Mutating a nanobody against a Pseudomonas SNF2-related helicase

Target, an SNF2-related helicase from the Pseudomonas syringae group (possibly a single domain): MPADDMGLDKTRQAVIAAGIRAQGKPVLVIVLNSLIINWQREILMVFPQAQIAMQTVDANAGWIIVNYERLGDFVMHANRFAVMVIDKAH

Starting nanobody (numbered sequentially, like the target, rather than by an antibody scheme): QVQLVETGGGLVQAGGSLRLSCAASGRSISDYYVAWFRQAPGTEREFVALIIEGGIALYADSVKGRFVISRDNDKNMAYLQMNSLKSEDTAIYYCGAMPKDTISLANFADGYDYWGQGTQVTVSS

Predicted complex (target, then binder):
């Protein structure tokens, strides 16, 4: 039985996959504003040493979490990210 | 599954404009996030633009303010309007598609599952 059928969040599965795929390079996470804190928490559960920036660009951050409405502020930095994660807004 | 065909490339003077089209078939383009990439001879393929939910767009620094990505789901099309073209914009332009999922992952450099054959854009001075 997949672990996500027993209440494990798909967010945690995506964090694991993104972290492996990025291989230490920056990850951009695009989510609804209401989900930013949940994504921060899930990243830290998998990668307790992760450097996370929320709604801002930080040269030392391995994970940058932004909401859809603020995404335009990061257009100038798109080429820096190795992996982009989009949590579908519906 | 989805097939993509780019059109609208050509030769244009610096300062001019072109509109590229990306025609999708086989599947509805509404099921995909769509991006444009470009590749000049002797270089790596470079991210240009991505359109996501709500018409929100992400652009490479080199094209921001000059290029506009858009989509028309009813016509199964995506577009790249290129204005104020410069010689460094000369490249083969590709559209790429990434299936929408509850959570989607892509690499900015080469992470899209489906690609068109490309269309040449040449900017002369």

All structures and effects on binding came from a model's predictions of the interface; none was measured.

Variant 1. Y59→N in CDR2 left predicted binding about the same. Both tyrosine and asparagine only grazed target M76, so the aromatic ring apparently had little to contribute. The starting design remained the incumbent.

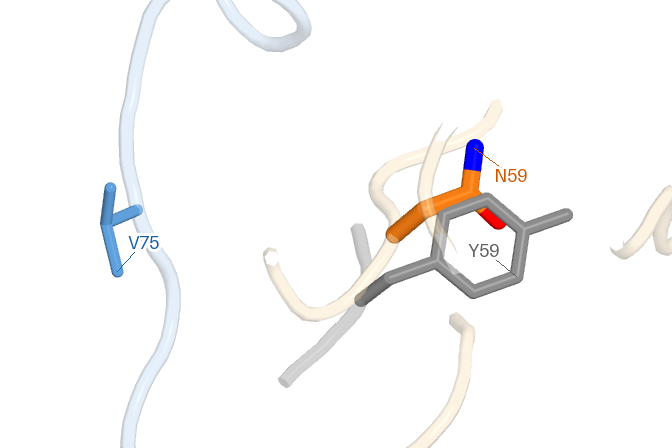
Y59→N near target V75, with the old side chain gray, the new one orange and target residues blue, as in all close-ups. These views use one predicted model apiece and draw its polar contacts as dashes; the text counts only contacts that most of the models share.

Variant 2. With I103→Y in CDR3, the nanobody was predicted to bind about as tightly as before. Isoleucine had rested against target K10, A14, W39 and D87, whereas tyrosine kept only A14. The pose shifted: binder T102 lost its backbone hydrogen bond to target K88, while binder Y33 gained a hydrogen bond to target Y68. Gains and losses may have cancelled, and the incumbent stayed.

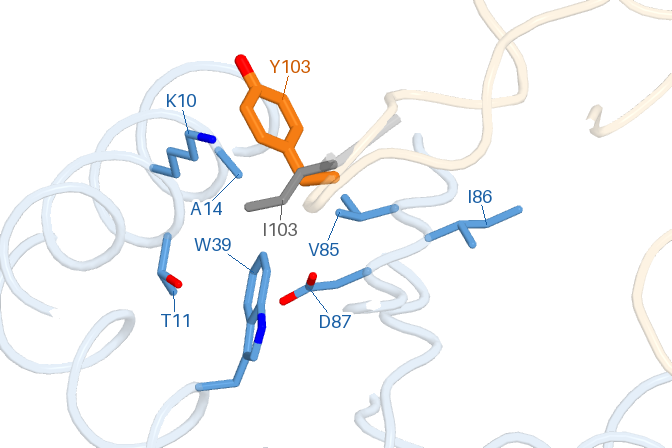
I103→Y with target K10, A14, W39 and D87.

Variant 3. T102→L with I103→L gave weaker predicted binding and was dropped. Threonine had made the backbone bond to target K88, and isoleucine the contacts around target W39. The variant could not be placed reliably, leaving no new contacts to show which leucine was responsible.

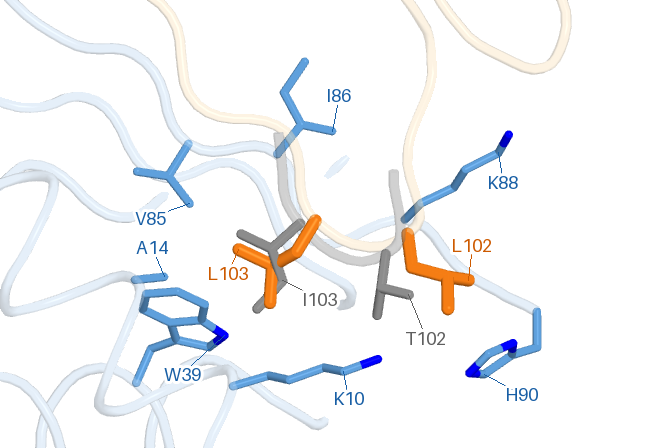
T102→L and I103→L with target K10, W39 and K88.

Variant 4. Y59→D, G111→R and Y112→F together were predicted to bind much more weakly and were discarded. The original residues had only brushed target M76, R21 and M84, respectively. An arginine near target R21 might have been repelled, but the model found no dependable pose in which to check this.

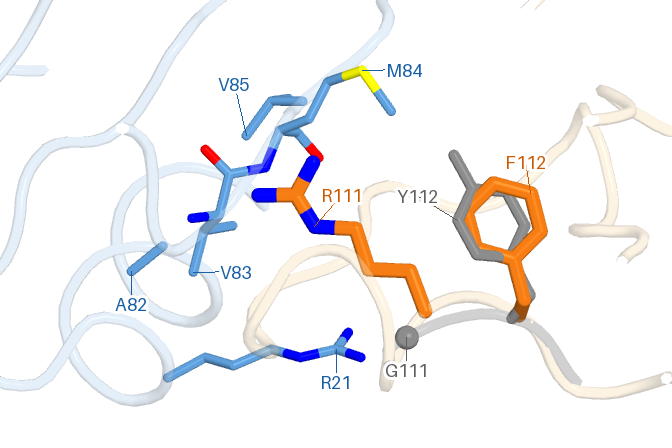
G111→R and Y112→F near target R21 and M84, with the variant laid onto the earlier design's pose.

Variant 5. Y33→E in CDR1, L58→I in CDR2 and N107→R in CDR3 made little difference to predicted binding. In a shifted pose, glutamate traded contact with target I86 for a salt bridge to target K88, and position 58 moved from target L71 to A78 and M84. Arginine gave up asparagine's hydrogen bond to target R21 and bonded to target N79 and the A78 backbone. Binder E53 and I56 left target Y68, possibly offsetting the new polar contacts. The incumbent stood.

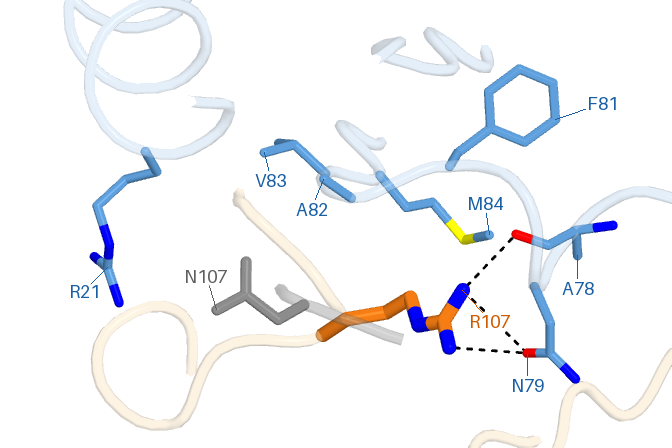
N107→R with target R21, A78, N79 and M84.

Variant 6. I29→V in CDR1 was predicted to bind much more tightly and became the incumbent. Neither side chain touched the target consistently, so direct contacts did not explain the gain. Elsewhere, binder Y33 gained a hydrogen bond to target Y68, binder L58 reached target M84 and binder L105 reached target R21, while some other packing was lost. The smaller residue may have let the loops settle differently.

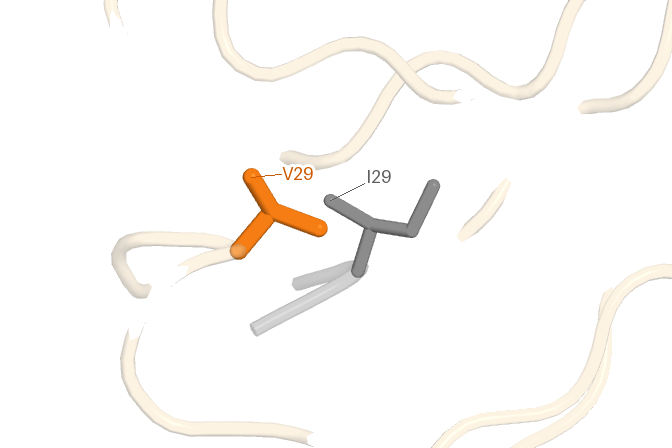
I29→V, with no target residue close enough to be drawn.

Variant 7. Predicted binding weakened with S104→T in CDR3, and serine was retained. Both residues made a backbone hydrogen bond to I86 in the target's strand. Among several rearrangements, binder A106 lost contact with target I86 and binder Y33 lost its bond to target Y68. Threonine's extra methyl group may have disturbed how the loop lay against the strand.

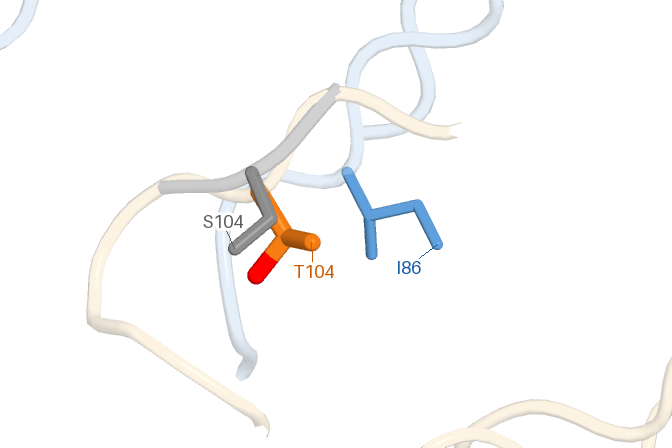
S104→T beside target I86.

Variant 8. S104→G, L105→D and F108→Y, all in CDR3, were predicted to weaken binding sharply and were not kept. Glycine preserved the backbone bond to target I86. Tyrosine kept phenylalanine's contacts with target R21 and V83 and added a hydrogen bond to the target A82 backbone. Aspartate formed a salt bridge with target R21 but lost leucine's packing against target A17 and V85. Putting a charge in this largely nonpolar site was a plausible cost, although the mutations were not separated.

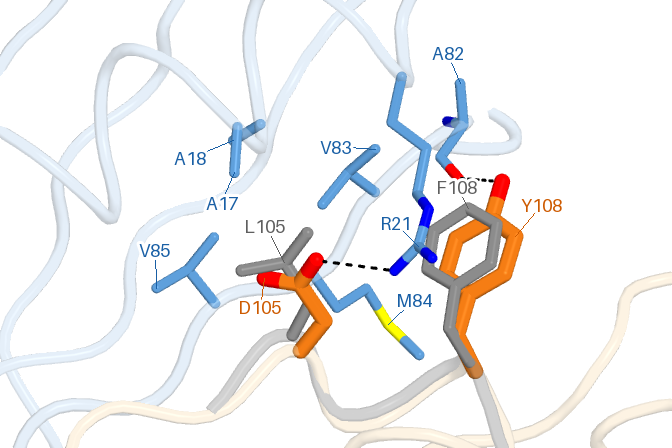
L105→D and F108→Y with target A17, R21, A82, V83 and V85.

Variant 9. The CDR2 pair I56→L and L58→A was predicted to bind far more weakly, leaving the incumbent in place. Isoleucine had lain against target L71 and leucine against target M84. Reshaping one hydrophobic side chain while truncating the other may have loosened this patch, but the variant's pose was too uncertain to tell.

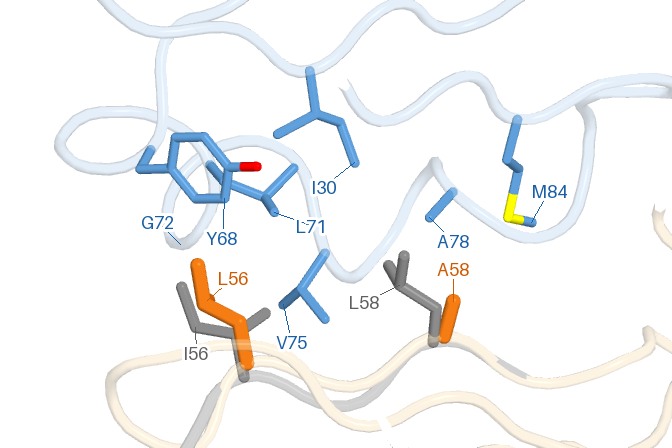
I56→L and L58→A near target L71 and M84, with the variant laid onto the earlier design's pose.

Variant 10. L105→Y alone caused a large drop in predicted binding and was rejected. Tyrosine kept leucine's contacts with target R21, V83 and V85, exchanged target A17 for A18, and hydrogen-bonded to the target A14 backbone. The contacts showed no obvious defect, but the larger, polar-tipped ring probably fitted less well than leucine between the target's helix and strand.

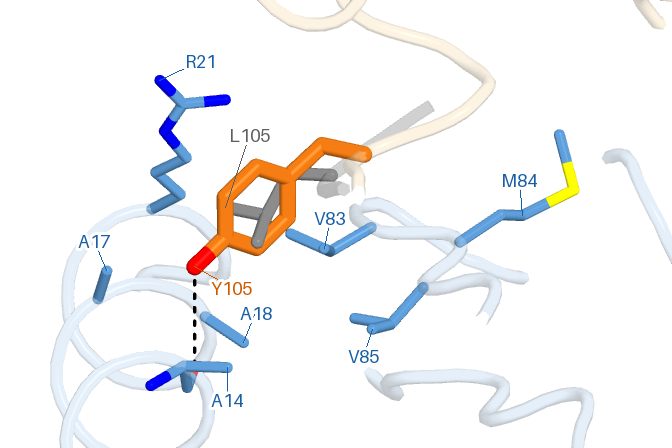
L105→Y among target A14, A17, A18, R21, V83 and V85.

Variant 11. A106→H with N107→S in CDR3 was predicted to bind much more weakly and was set aside. Alanine had paired its backbone with target M84 and touched target I86. Asparagine had hydrogen-bonded to the backbone of target A82 and M84 and rested on V83 and M84. Histidine may have been too polar for its site, or serine too short for those bonds; no trustworthy pose emerged to decide.

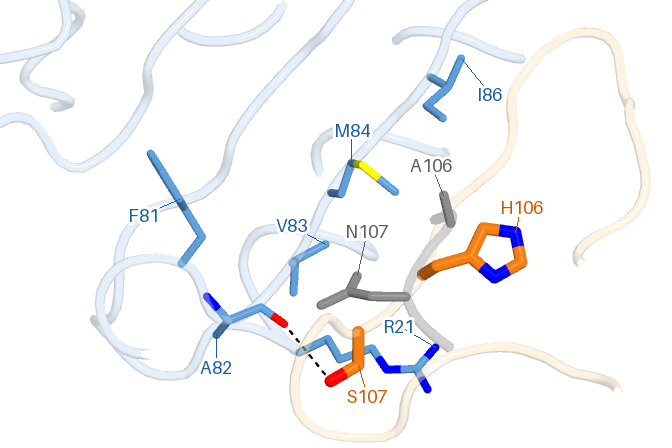
A106→H and N107→S with target A82, V83, M84 and I86.

Variant 12. Tighter binding was predicted for A106→I with A109→P, and both CDR3 mutations entered the incumbent. Isoleucine preserved alanine's backbone bond to target M84 and contact with target I86, and added packing against M84, which suited these nonpolar strand residues. Position 109 had no persistent target contact before or after, though proline may have stiffened the loop. Either mutation could have contributed.

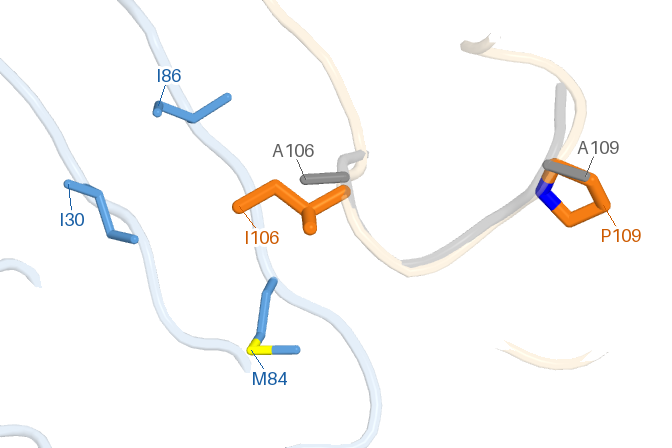
A106→I and A109→P with target I30, M84 and I86.

Variant 13. K100→R with D110→V in CDR3 lowered predicted binding greatly, so the incumbent was unchanged. Lysine had only skimmed target K88 and A89, whereas arginine brought its positive charge close to K88. Valine abolished aspartate's salt bridge with target R21, and binder E53 also lost its salt bridge to target K88. Poorer charge matching was a likely cause, though neither mutation was tested alone.

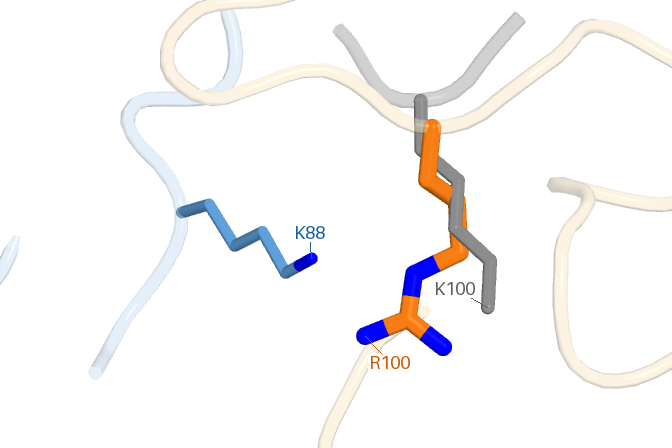
K100→R near target K88, with the old binder laid onto the new pose.

Variant 14. Y33→L, I56→V and M98→L were predicted to bind more tightly, and this variant became the incumbent. Position 33 went from packing against target I86 to grazing target A89. Valine kept isoleucine's contact with target L71, and position 98 lost its faint contact with target I86. These changes did not themselves explain the gain. The smaller side chains may have allowed better seating: binder I52 moved from target I86 to L71, and binder T102 regained its backbone bond to target K88, although the binder E53 salt bridge was lost.

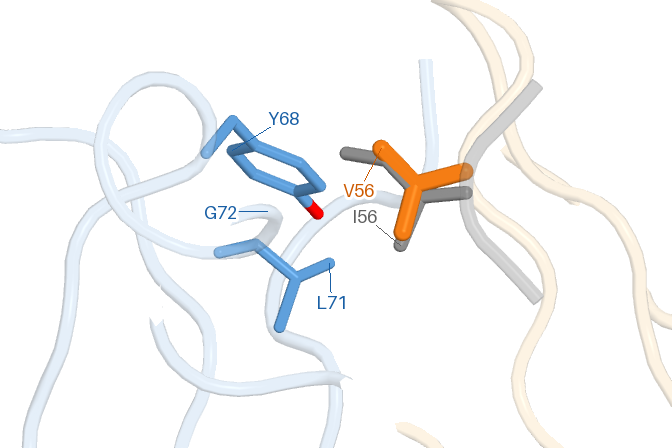
I56→V with target Y68, L71 and G72.

Variant 15. Predicted binding was essentially unchanged by T102→K, and threonine stayed. Lysine made the same backbone hydrogen bond to target K88, suggesting that this contact did not depend on threonine's side chain.

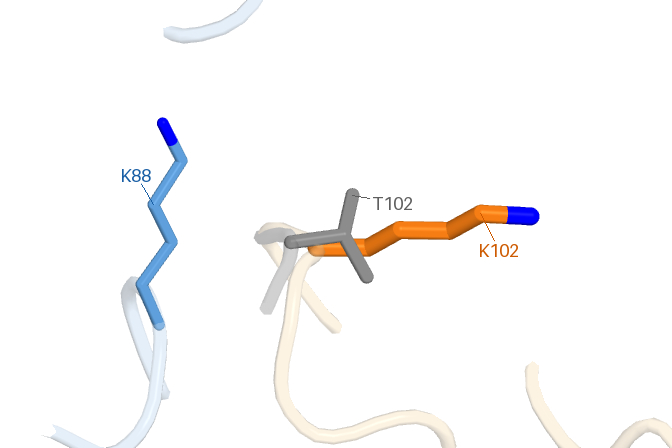
T102→K beside target K88.

Variant 16. L58→S with I106→E was predicted to bind far more weakly and was not carried forward. Leucine had by then only lightly touched target I30 and L71, while isoleucine had covered target M84 and I86. A carboxylate would be poorly suited to that hydrophobic surface, but with two mutations and no reliable pose, the cause remained uncertain.

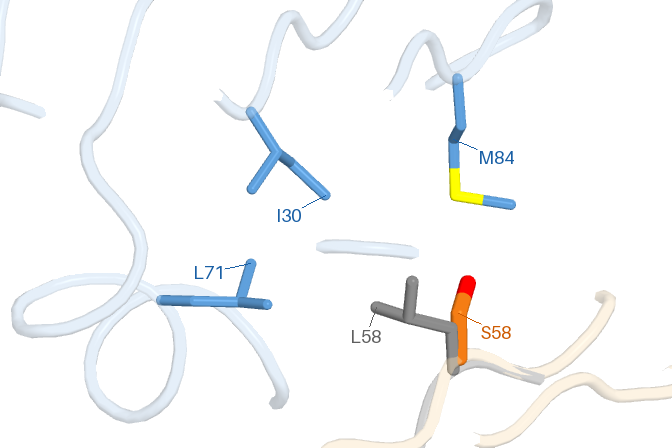
L58→S near target I30, L71 and M84, with the variant laid onto the earlier design's pose.

Variant 17. L33→F, I103→G and N107→Q gave weaker predicted binding, and the incumbent held. Phenylalanine reached target I86 and K88, where leucine had only grazed A89, and glutamine reproduced asparagine's contacts. Glycine made a backbone bond to target I86 but gave up isoleucine's packing against target K10, T11, W39 and D87. That loss may have outweighed the gains, which included a salt bridge from binder D101 to target K10.

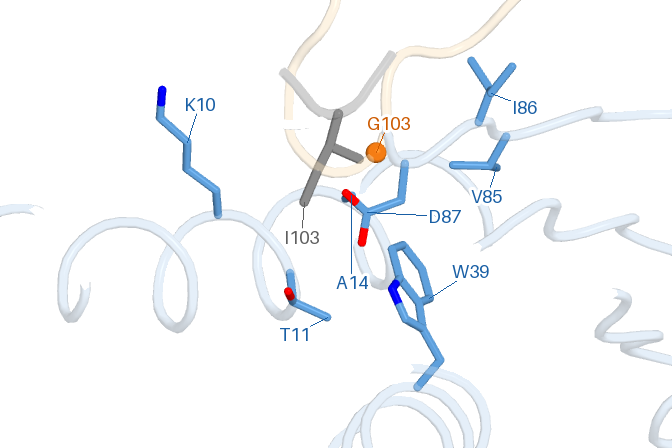
I103→G with target K10, T11, W39, I86 and D87.

The best design was variant 14, carrying I29→V, Y33→L, I56→V, M98→L, A106→I and A109→P. It had a confidently modelled interface and was predicted to bind much more tightly than the starting nanobody.

Final sequence: QVQLVETGGGLVQAGGSLRLSCAASGRSVSDYLVAWFRQAPGTEREFVALIIEGGVALYADSVKGRFVISRDNDKNMAYLQMNSLKSEDTAIYYCGALPKDTISLINFPDGYDYWGQGTQVTVSS

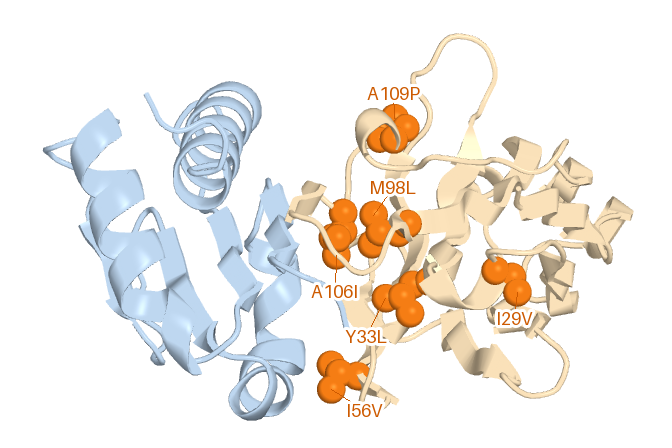
The final complex, with the target pale blue, the binder pale orange and side chains that differ from the start as orange spheres.

Against this target, the predictions favored a CDR3 running along the target's strand and the loop after it, with binder positions 106, 104, 102 and 100 making backbone hydrogen bonds to target M84, I86, K88 and A89, respectively. Position 102 tolerated lysine, while position 104 preferred serine to threonine.

Hydrophobic side chains flanked this pairing. Binder L105 lay among target A17, A18, V83 and V85, binder I106 covered target M84 and I86, and binder F108 met target R21 and V83. Binder I103 packed near target K10 and W39, although tyrosine was tolerated there in a shifted pose. Aliphatic residues at binder 52 and 56 covered the patch at target Y68 and L71, and framework F47 met target M84. The favored polar residues were binder N107, bonding to the backbone of target A82 and M84, and an acidic residue at binder 110, opposite target R21.

The predictions most clearly disfavored tyrosine at binder 105 and threonine at 104. Combined mutations also cautioned against charge at 105 or 106, glycine at 103, small residues at 58, arginine at 100 or 111, and loss of the acid at 110. Added hydrogen bonds and salt bridges did not reliably improve predicted binding, whereas a slightly smaller side chain outside the interface, valine at binder 29, was strongly favored.